# Varying a nanobody against the antidote protein HigA

The target is the HigA family addiction module antidote protein from a Rhodospirillaceae bacterium.

Target sequence: MPALKPGAHPGQVLDSEFMRPFGLSRAALADAIKVPPSRIGAIVRGERRITAETAMRLSRHLCTTEEFWLRLQAAHDLTKAKAAFGKQVNAQVKPRRTSTREGGPAPEQA

Starting nanobody, numbered sequentially along the chain: QVQLQESGGGLVQAGGSLRLSCAASGSTSSIRISGWYRQAPGKEREFVAGITSGGTPNYADSVKGRFTISRDNDTVYLQMNSLKPEDTAVYYCAALAVLSSLRGEYKHYWGQGTQVTVSS

This is the structural model for those sequences.
Amino acid sequence: MPALKPGAHPGQVLDSEFMRPFGLSRAALADAIKVPPSRIGAIVRGERRITAETAMRLSRHLCTTEEFWLRLQAAHDLTKAKAAFGKQVNAQVKPRRTSTREGGPAPEQA
Amino acid sequence: QVQLQESGGGLVQAGGSLRLSCAASGSTSSIRISGWYRQAPGKEREFVAGITSGGTPNYADSVKGRFTISRDNDTVYLQMNSLKPEDTAVYYCAALAVLSSLRGEYKHYWGQGTQVTVSS
């Protein structure tokens, strides 16, 4: 069971579940995946997103899929976007499809 | 589900060596990182050594140069050399597994522990 809330920054997951419990330092991970240590530091602090290129490097060393990291990143991005823009989006963009009352047939295809 | 079982503990004189093994069973292909912790009486459980799937070992400062972690398939080893009385503890195998990449799910697993006692 993860200790972090849904939508946590994937760098927090990397740090708290993969690195710290197993003594994997930022420097050691950076060396293993051939990136500057500052990149790992920024990711762990939530200041830098995990890009597809970084996900490829992480997945090769940790034997995860790239999807594991990218889905965590997407979940985080969406959580932030809902907090920042949710009311605006809901007010400006109405659902494309509505149920018609009983007099209407199935929705037309586009 | 992953099950972890430690073995190789025992009594040894200071300066001696022991080799611990951790056999994994169940969904072992889901394991991404393995490691060892230890807990001495009256103390909190502390990290000893870890190893990633890519083979990067990591050690607590107190054991660097004396302990070596390694992995062979589903078995993780801890070679303990130059043992000291302060190494006396129950040693636990630990693993991180990824349960679902699509849902971003992971879980930490623990073994039952094996006693290591280092006499003076």

All structures and binding effects described here are computed predictions, not measurements.

## Step 1: S34T+H108L

The S34T+H108L variant's predicted affinity is far lower than that of the starting nanobody, our first template. In the template, binder Ser34 only grazes target Phe22. Binder His108, in CDR3, hydrogen-bonds to the side chain and backbone of target Glu17 and rests against Glu17, Pro21 and Phe22.

The variant cannot be placed reliably on the target. Leucine's side chain cannot make those hydrogen bonds, which may explain the loss, but either mutation could be responsible.

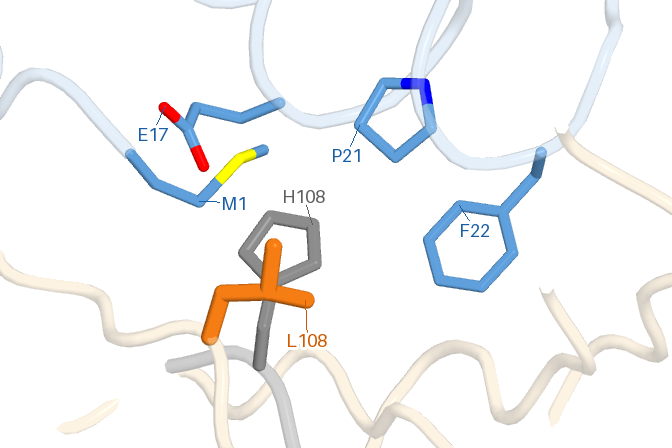
H108L near target Glu17, Pro21 and Phe22, with the old side chain gray, the new one orange and target residues blue. The close-ups each come from a single predicted structure, whose polar contacts are dashed; only those that persist from model to model count as bonds in the text.

## Step 2: L96Y

With L96Y, the modelled grip on the target loosens sharply. Leu96 in the binder's CDR3 lies against target Phe18 and Phe22, and no dependable binding mode emerges with tyrosine there. Its larger ring and polar hydroxyl probably fit this hydrophobic patch poorly, so Leu96 stays.

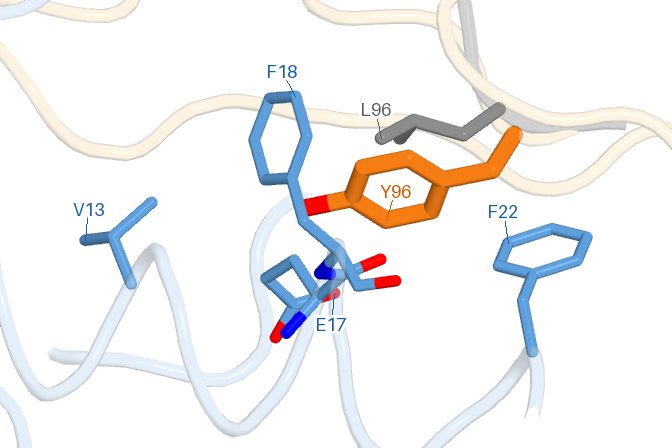
L96Y laid onto the template's pose, with target Val13, Glu17, Phe18 and Phe22.

## Step 3: R32A+K107V

The predicted effect of R32A+K107V is favorable for binding. Binder Arg32, in CDR1, touches target Cys63 and Thr64 and hydrogen-bonds to the Cys63 backbone, whereas Ala32 sits against target Phe18. Binder position 107 makes no lasting contact as lysine or valine. Elsewhere, binder Ser53 gains a hydrogen bond to the backbone of target His61, and binder His108 loses touch with target Phe22.

A small residue at 32 may let the loops settle more snugly, though neither mutation is tested alone. This variant becomes the template.

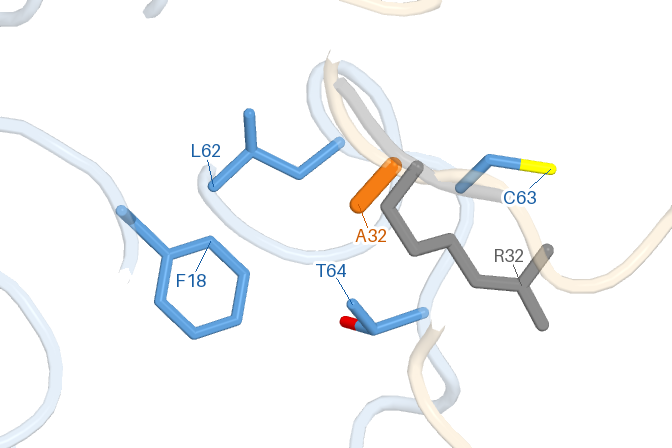
R32A with target Phe18, Leu62, Cys63 and Thr64.

## Step 4: G35P+L102F

The binder with G35P+L102F is predicted to be a much weaker hit than the template. Binder Gly35 brushes target Phe22, and binder Leu102 brushes target Arg71. The variant has no convincing bound arrangement, which such faint contacts hardly explain. Proline may distort the strand at the end of CDR1, but the phenylalanine could also contribute. Neither is kept.

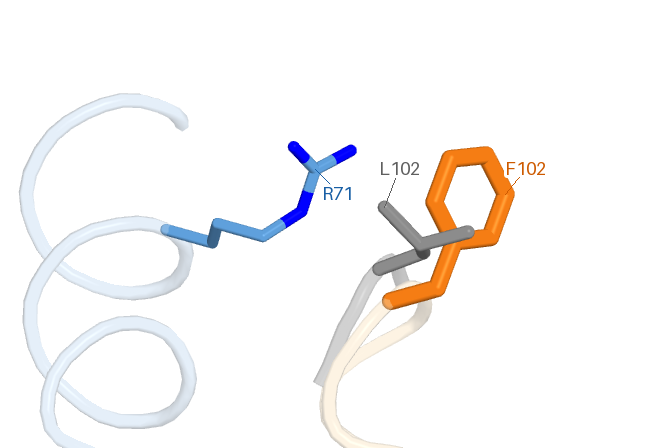
L102F beside target Arg71.

## Step 5: S101E

With S101E in place, the target is expected to be engaged about as well as before. Ser101 in the binder's CDR3 leans on target Glu67 and Phe68. Glu101 instead meets target Thr65 and hydrogen-bonds through its own backbone to target Arg71. The exchange appears to be even, and the template keeps serine.

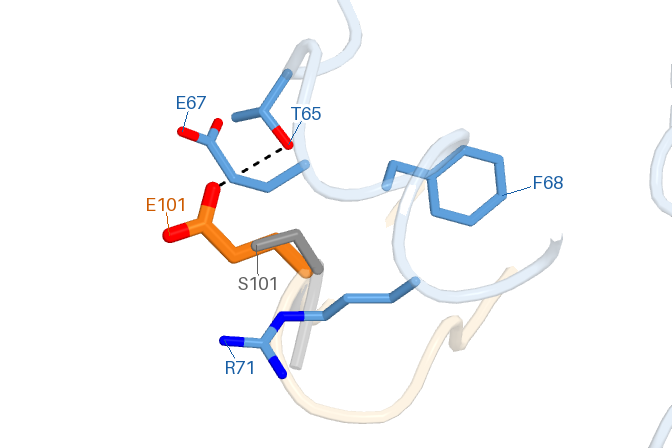
S101E with target Thr65, Glu67, Phe68 and Arg71.

## Step 6: I31T

The I31T variant's computed affinity falls far below the template's. Ile31 in the binder's CDR1 scarcely reaches target Cys63, yet threonine leaves the complex without a trustworthy structure. Direct contacts do not account for this. The hydrophobic isoleucine perhaps supports the shape of its loop, and it is retained.

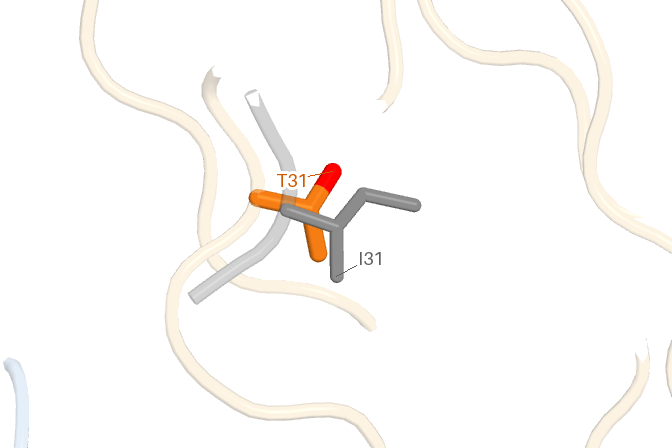
I31T laid onto the template's pose, with no target residue close enough to draw.

## Step 7: G54N

G54N loosens the predicted grip on the target. Gly54 in the binder's CDR2 forms a backbone-to-backbone hydrogen bond with target His61, while Asn54 merely rests against that residue. Glycine's flexibility and lack of a side chain probably let the two backbones approach closely. The template is unchanged.

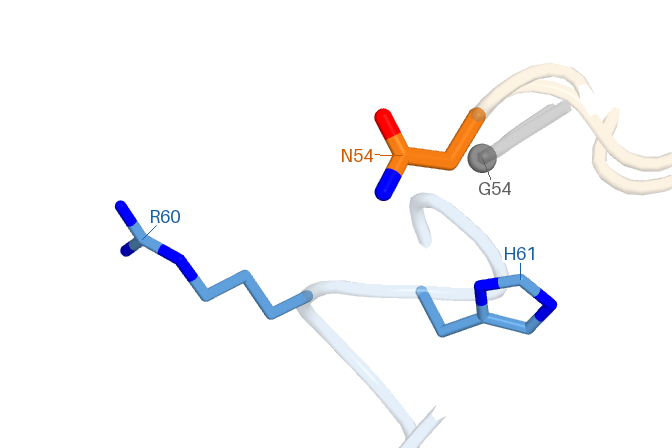
G54N beside target Arg60 and His61.

## Step 8: S101L+H108F

The computed effect of S101L+H108F is unfavorable for binding. Binder Leu101 contacts target Thr65 in place of Glu67 and Phe68. Binder Phe108 keeps histidine's contact with target Pro21 and adds Phe22, but gives up the hydrogen bond to target Glu17. Extra hydrophobic contact may not repay that polar bond, although the two mutations' effects cannot be separated. Both are dropped.

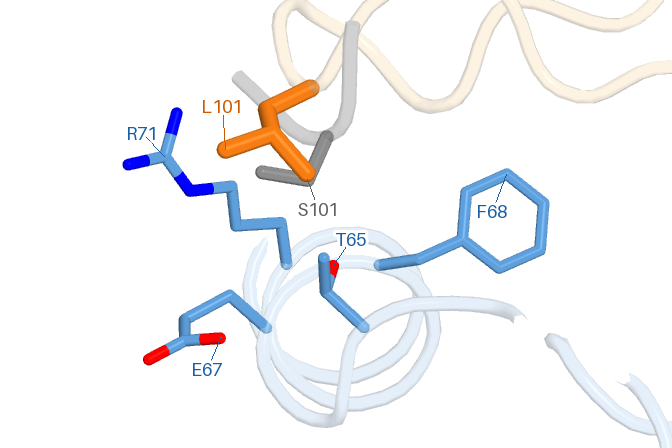
S101L with target Thr65, Glu67, Phe68 and Arg71.

## Step 9: G54R

The binder with G54R is modelled as a weaker hit than the template. Like asparagine, arginine touches target His61 but loses the backbone hydrogen bond. The same result from two quite different side chains suggests that backbone geometry is what counts here. Binder Gly54 stays.

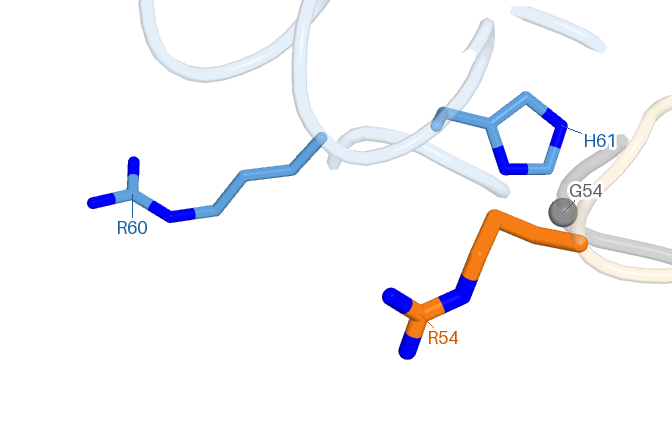
G54R beside target Arg60 and His61.

## Step 10: I33S

With I33S in place, predicted engagement of the target roughly matches the template's. Ile33 in the binder's CDR1 nestles among target Phe18, Phe22 and Leu62, of which serine reaches only Phe22. Meanwhile, binder Asn58 gains a hydrogen bond to that residue's backbone, and binder His108 regains contact with it. These gains may offset the lost packing. The template keeps isoleucine.

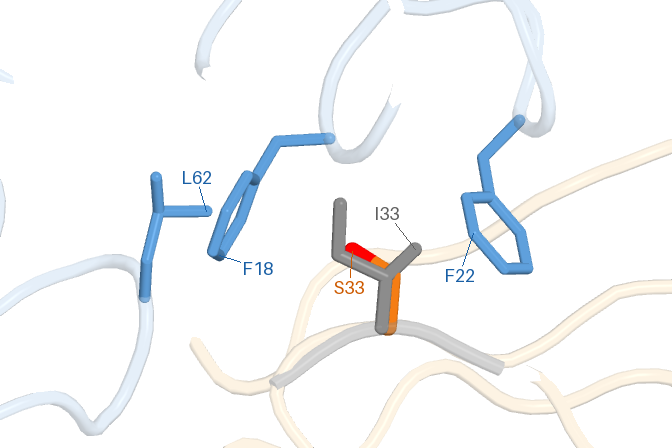
I33S with target Phe18, Phe22 and Leu62.

## Step 11: G54A+L96D

The G54A+L96D variant's expected affinity is far lower than the template's, and its placement on the target is uncertain. Alanine replaces the binder glycine that bonds to target His61, while aspartate puts a charge where leucine meets target Phe18 and Phe22. Burying a carboxylate against hydrophobic rings is usually costly, but either mutation could do harm, and neither carries forward.

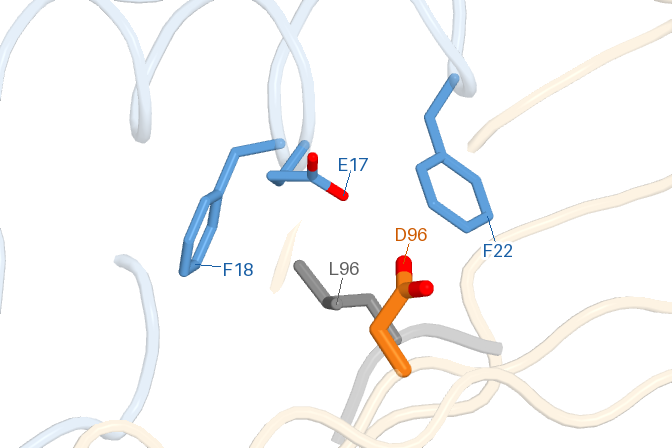
L96D laid onto the template's pose, with target Glu17, Phe18 and Phe22.

## Step 12: N58S

N58S tightens the modelled grip on the target. Asn58 in the binder's CDR2 lies against Gly23 and Leu24 in a target loop. Ser58 gives up Leu24 but stays on Gly23 and hydrogen-bonds to its backbone, while binder Ser101 slips away from target Phe68. The shorter side chain seems to hold its hydroxyl at a good distance from the loop. This variant becomes the template.

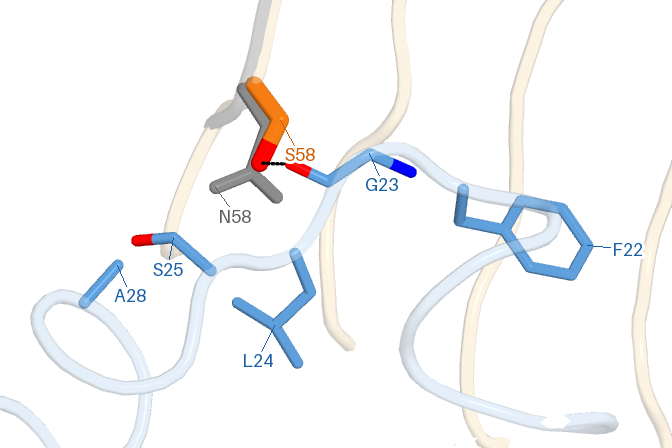
N58S with target Phe22, Gly23, Leu24, Ser25 and Ala28.

## Step 13: S53E+G55S

The predicted effect of S53E+G55S is strongly unfavorable for binding. Ser53 in the binder's CDR2 hydrogen-bonds to the backbone of target His61, Leu62 and Cys63. Glu53 touches the latter two without those bonds. Binder position 55 only skims target His61 as glycine or serine. The lost bonds are the likeliest cause, though G55S could also alter the turn. Neither mutation is kept.

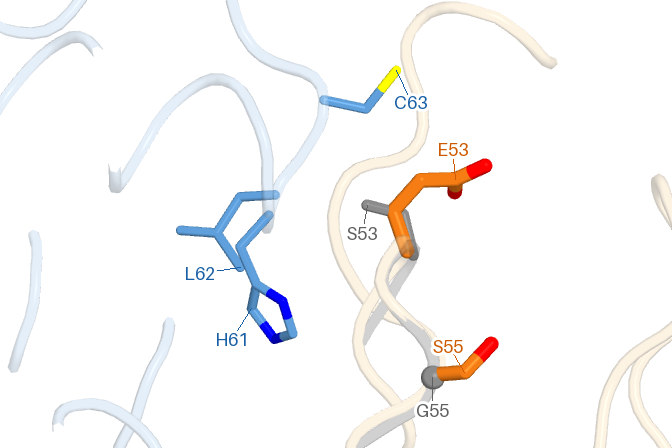
S53E+G55S with target His61, Leu62 and Cys63.

## Step 14: A32W

The binder with A32W is computed to be a far weaker hit than the template. Binder Ala32 tucks against target Phe18 and Leu62, and tryptophan yields no reliable complex. Its rigid rings probably cannot fit where alanine sits easily and the original arginine could bend aside. Alanine stays.

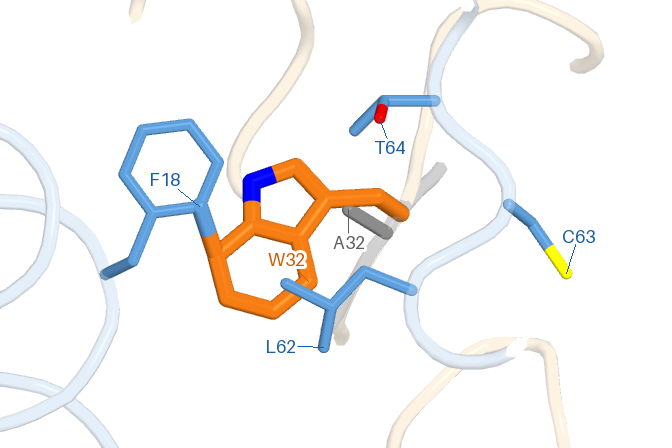
A32W with target Phe18, Leu62, Cys63 and Thr64.

## Step 15: L102R

With L102R in place, the target is predicted to be engaged about as well as by the template. Either side chain at this CDR3 position makes only glancing contact with target Arg71. Binder Tyr37 gains packing against target Pro21, and the backbone of binder Ser101 gains a hydrogen bond to target Arg71, without clear benefit. The template keeps leucine.

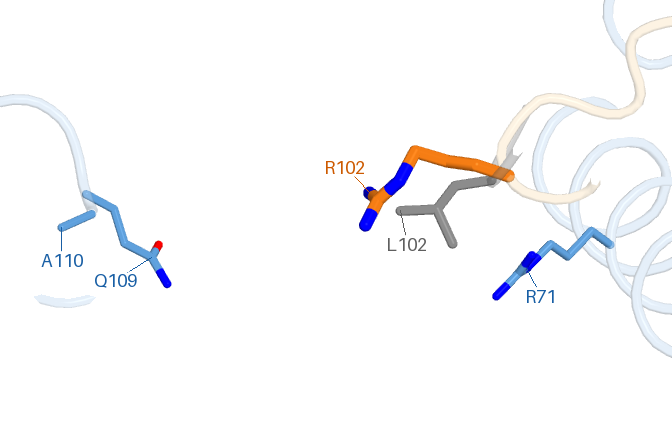
L102R with target Arg71, Gln109 and Ala110.

## Step 16: G35F

The G35F variant's modelled affinity is far lower than the template's, and no credible bound structure emerges. Binder Gly35 hardly touches target Phe22, so lost contact is an unlikely explanation. A bulky ring may instead crowd the target or neighboring binder side chains. Glycine is retained.

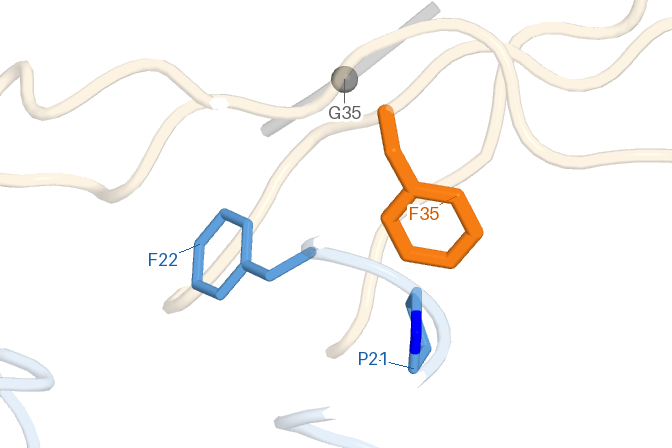
G35F beside target Pro21 and Phe22.

## What this target wants from a binder

The best design of the series carries R32A+N58S+K107V. It is predicted to bind far better than the start, with a confidently modelled interface.

Final sequence: QVQLQESGGGLVQAGGSLRLSCAASGSTSSIAISGWYRQAPGKEREFVAGITSGGTPSYADSVKGRFTISRDNDTVYLQMNSLKPEDTAVYYCAALAVLSSLRGEYVHYWGQGTQVTVSS

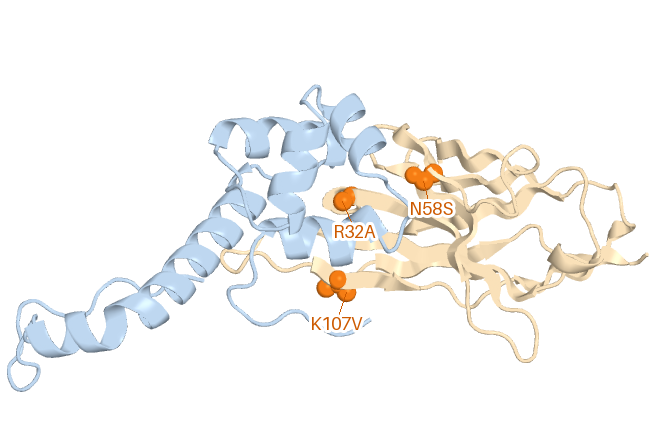
The final complex, with the target pale blue, the binder pale orange and side chains that differ from the start as orange spheres.

The predictions favor hydrophobic side chains around target Phe18 and Phe22, supplied by binder Ala32, Ile33, Phe47, Leu96 and Val98. Binder Tyr106 extends the packing to target Val13, Glu17 and Phe68. Size appears to matter: leucine suits binder position 96 and a small residue suits 32, while 33 also accepts serine.

Around this patch, they favor small polar residues that reach the target's backbone. In the binder, Ser53 bonds along target His61 to Cys63, Gly54 pairs with the His61 backbone, and Ser58 bonds to target Gly23. Further hydrogen bonds join binder Thr52 and Thr56 to target His61, binder Tyr37 to target Pro21, and binder His108 to target Glu17.

The predictions disfavor bulky rings at binder positions 32, 35 and 96, threonine at 31, and replacing Gly54. Variants that replace Ser53 or His108, or put a charge at 96, also fare poorly, though each carries a second mutation. Glutamate at 101 and arginine at 102 are tolerated but bring no predicted gain.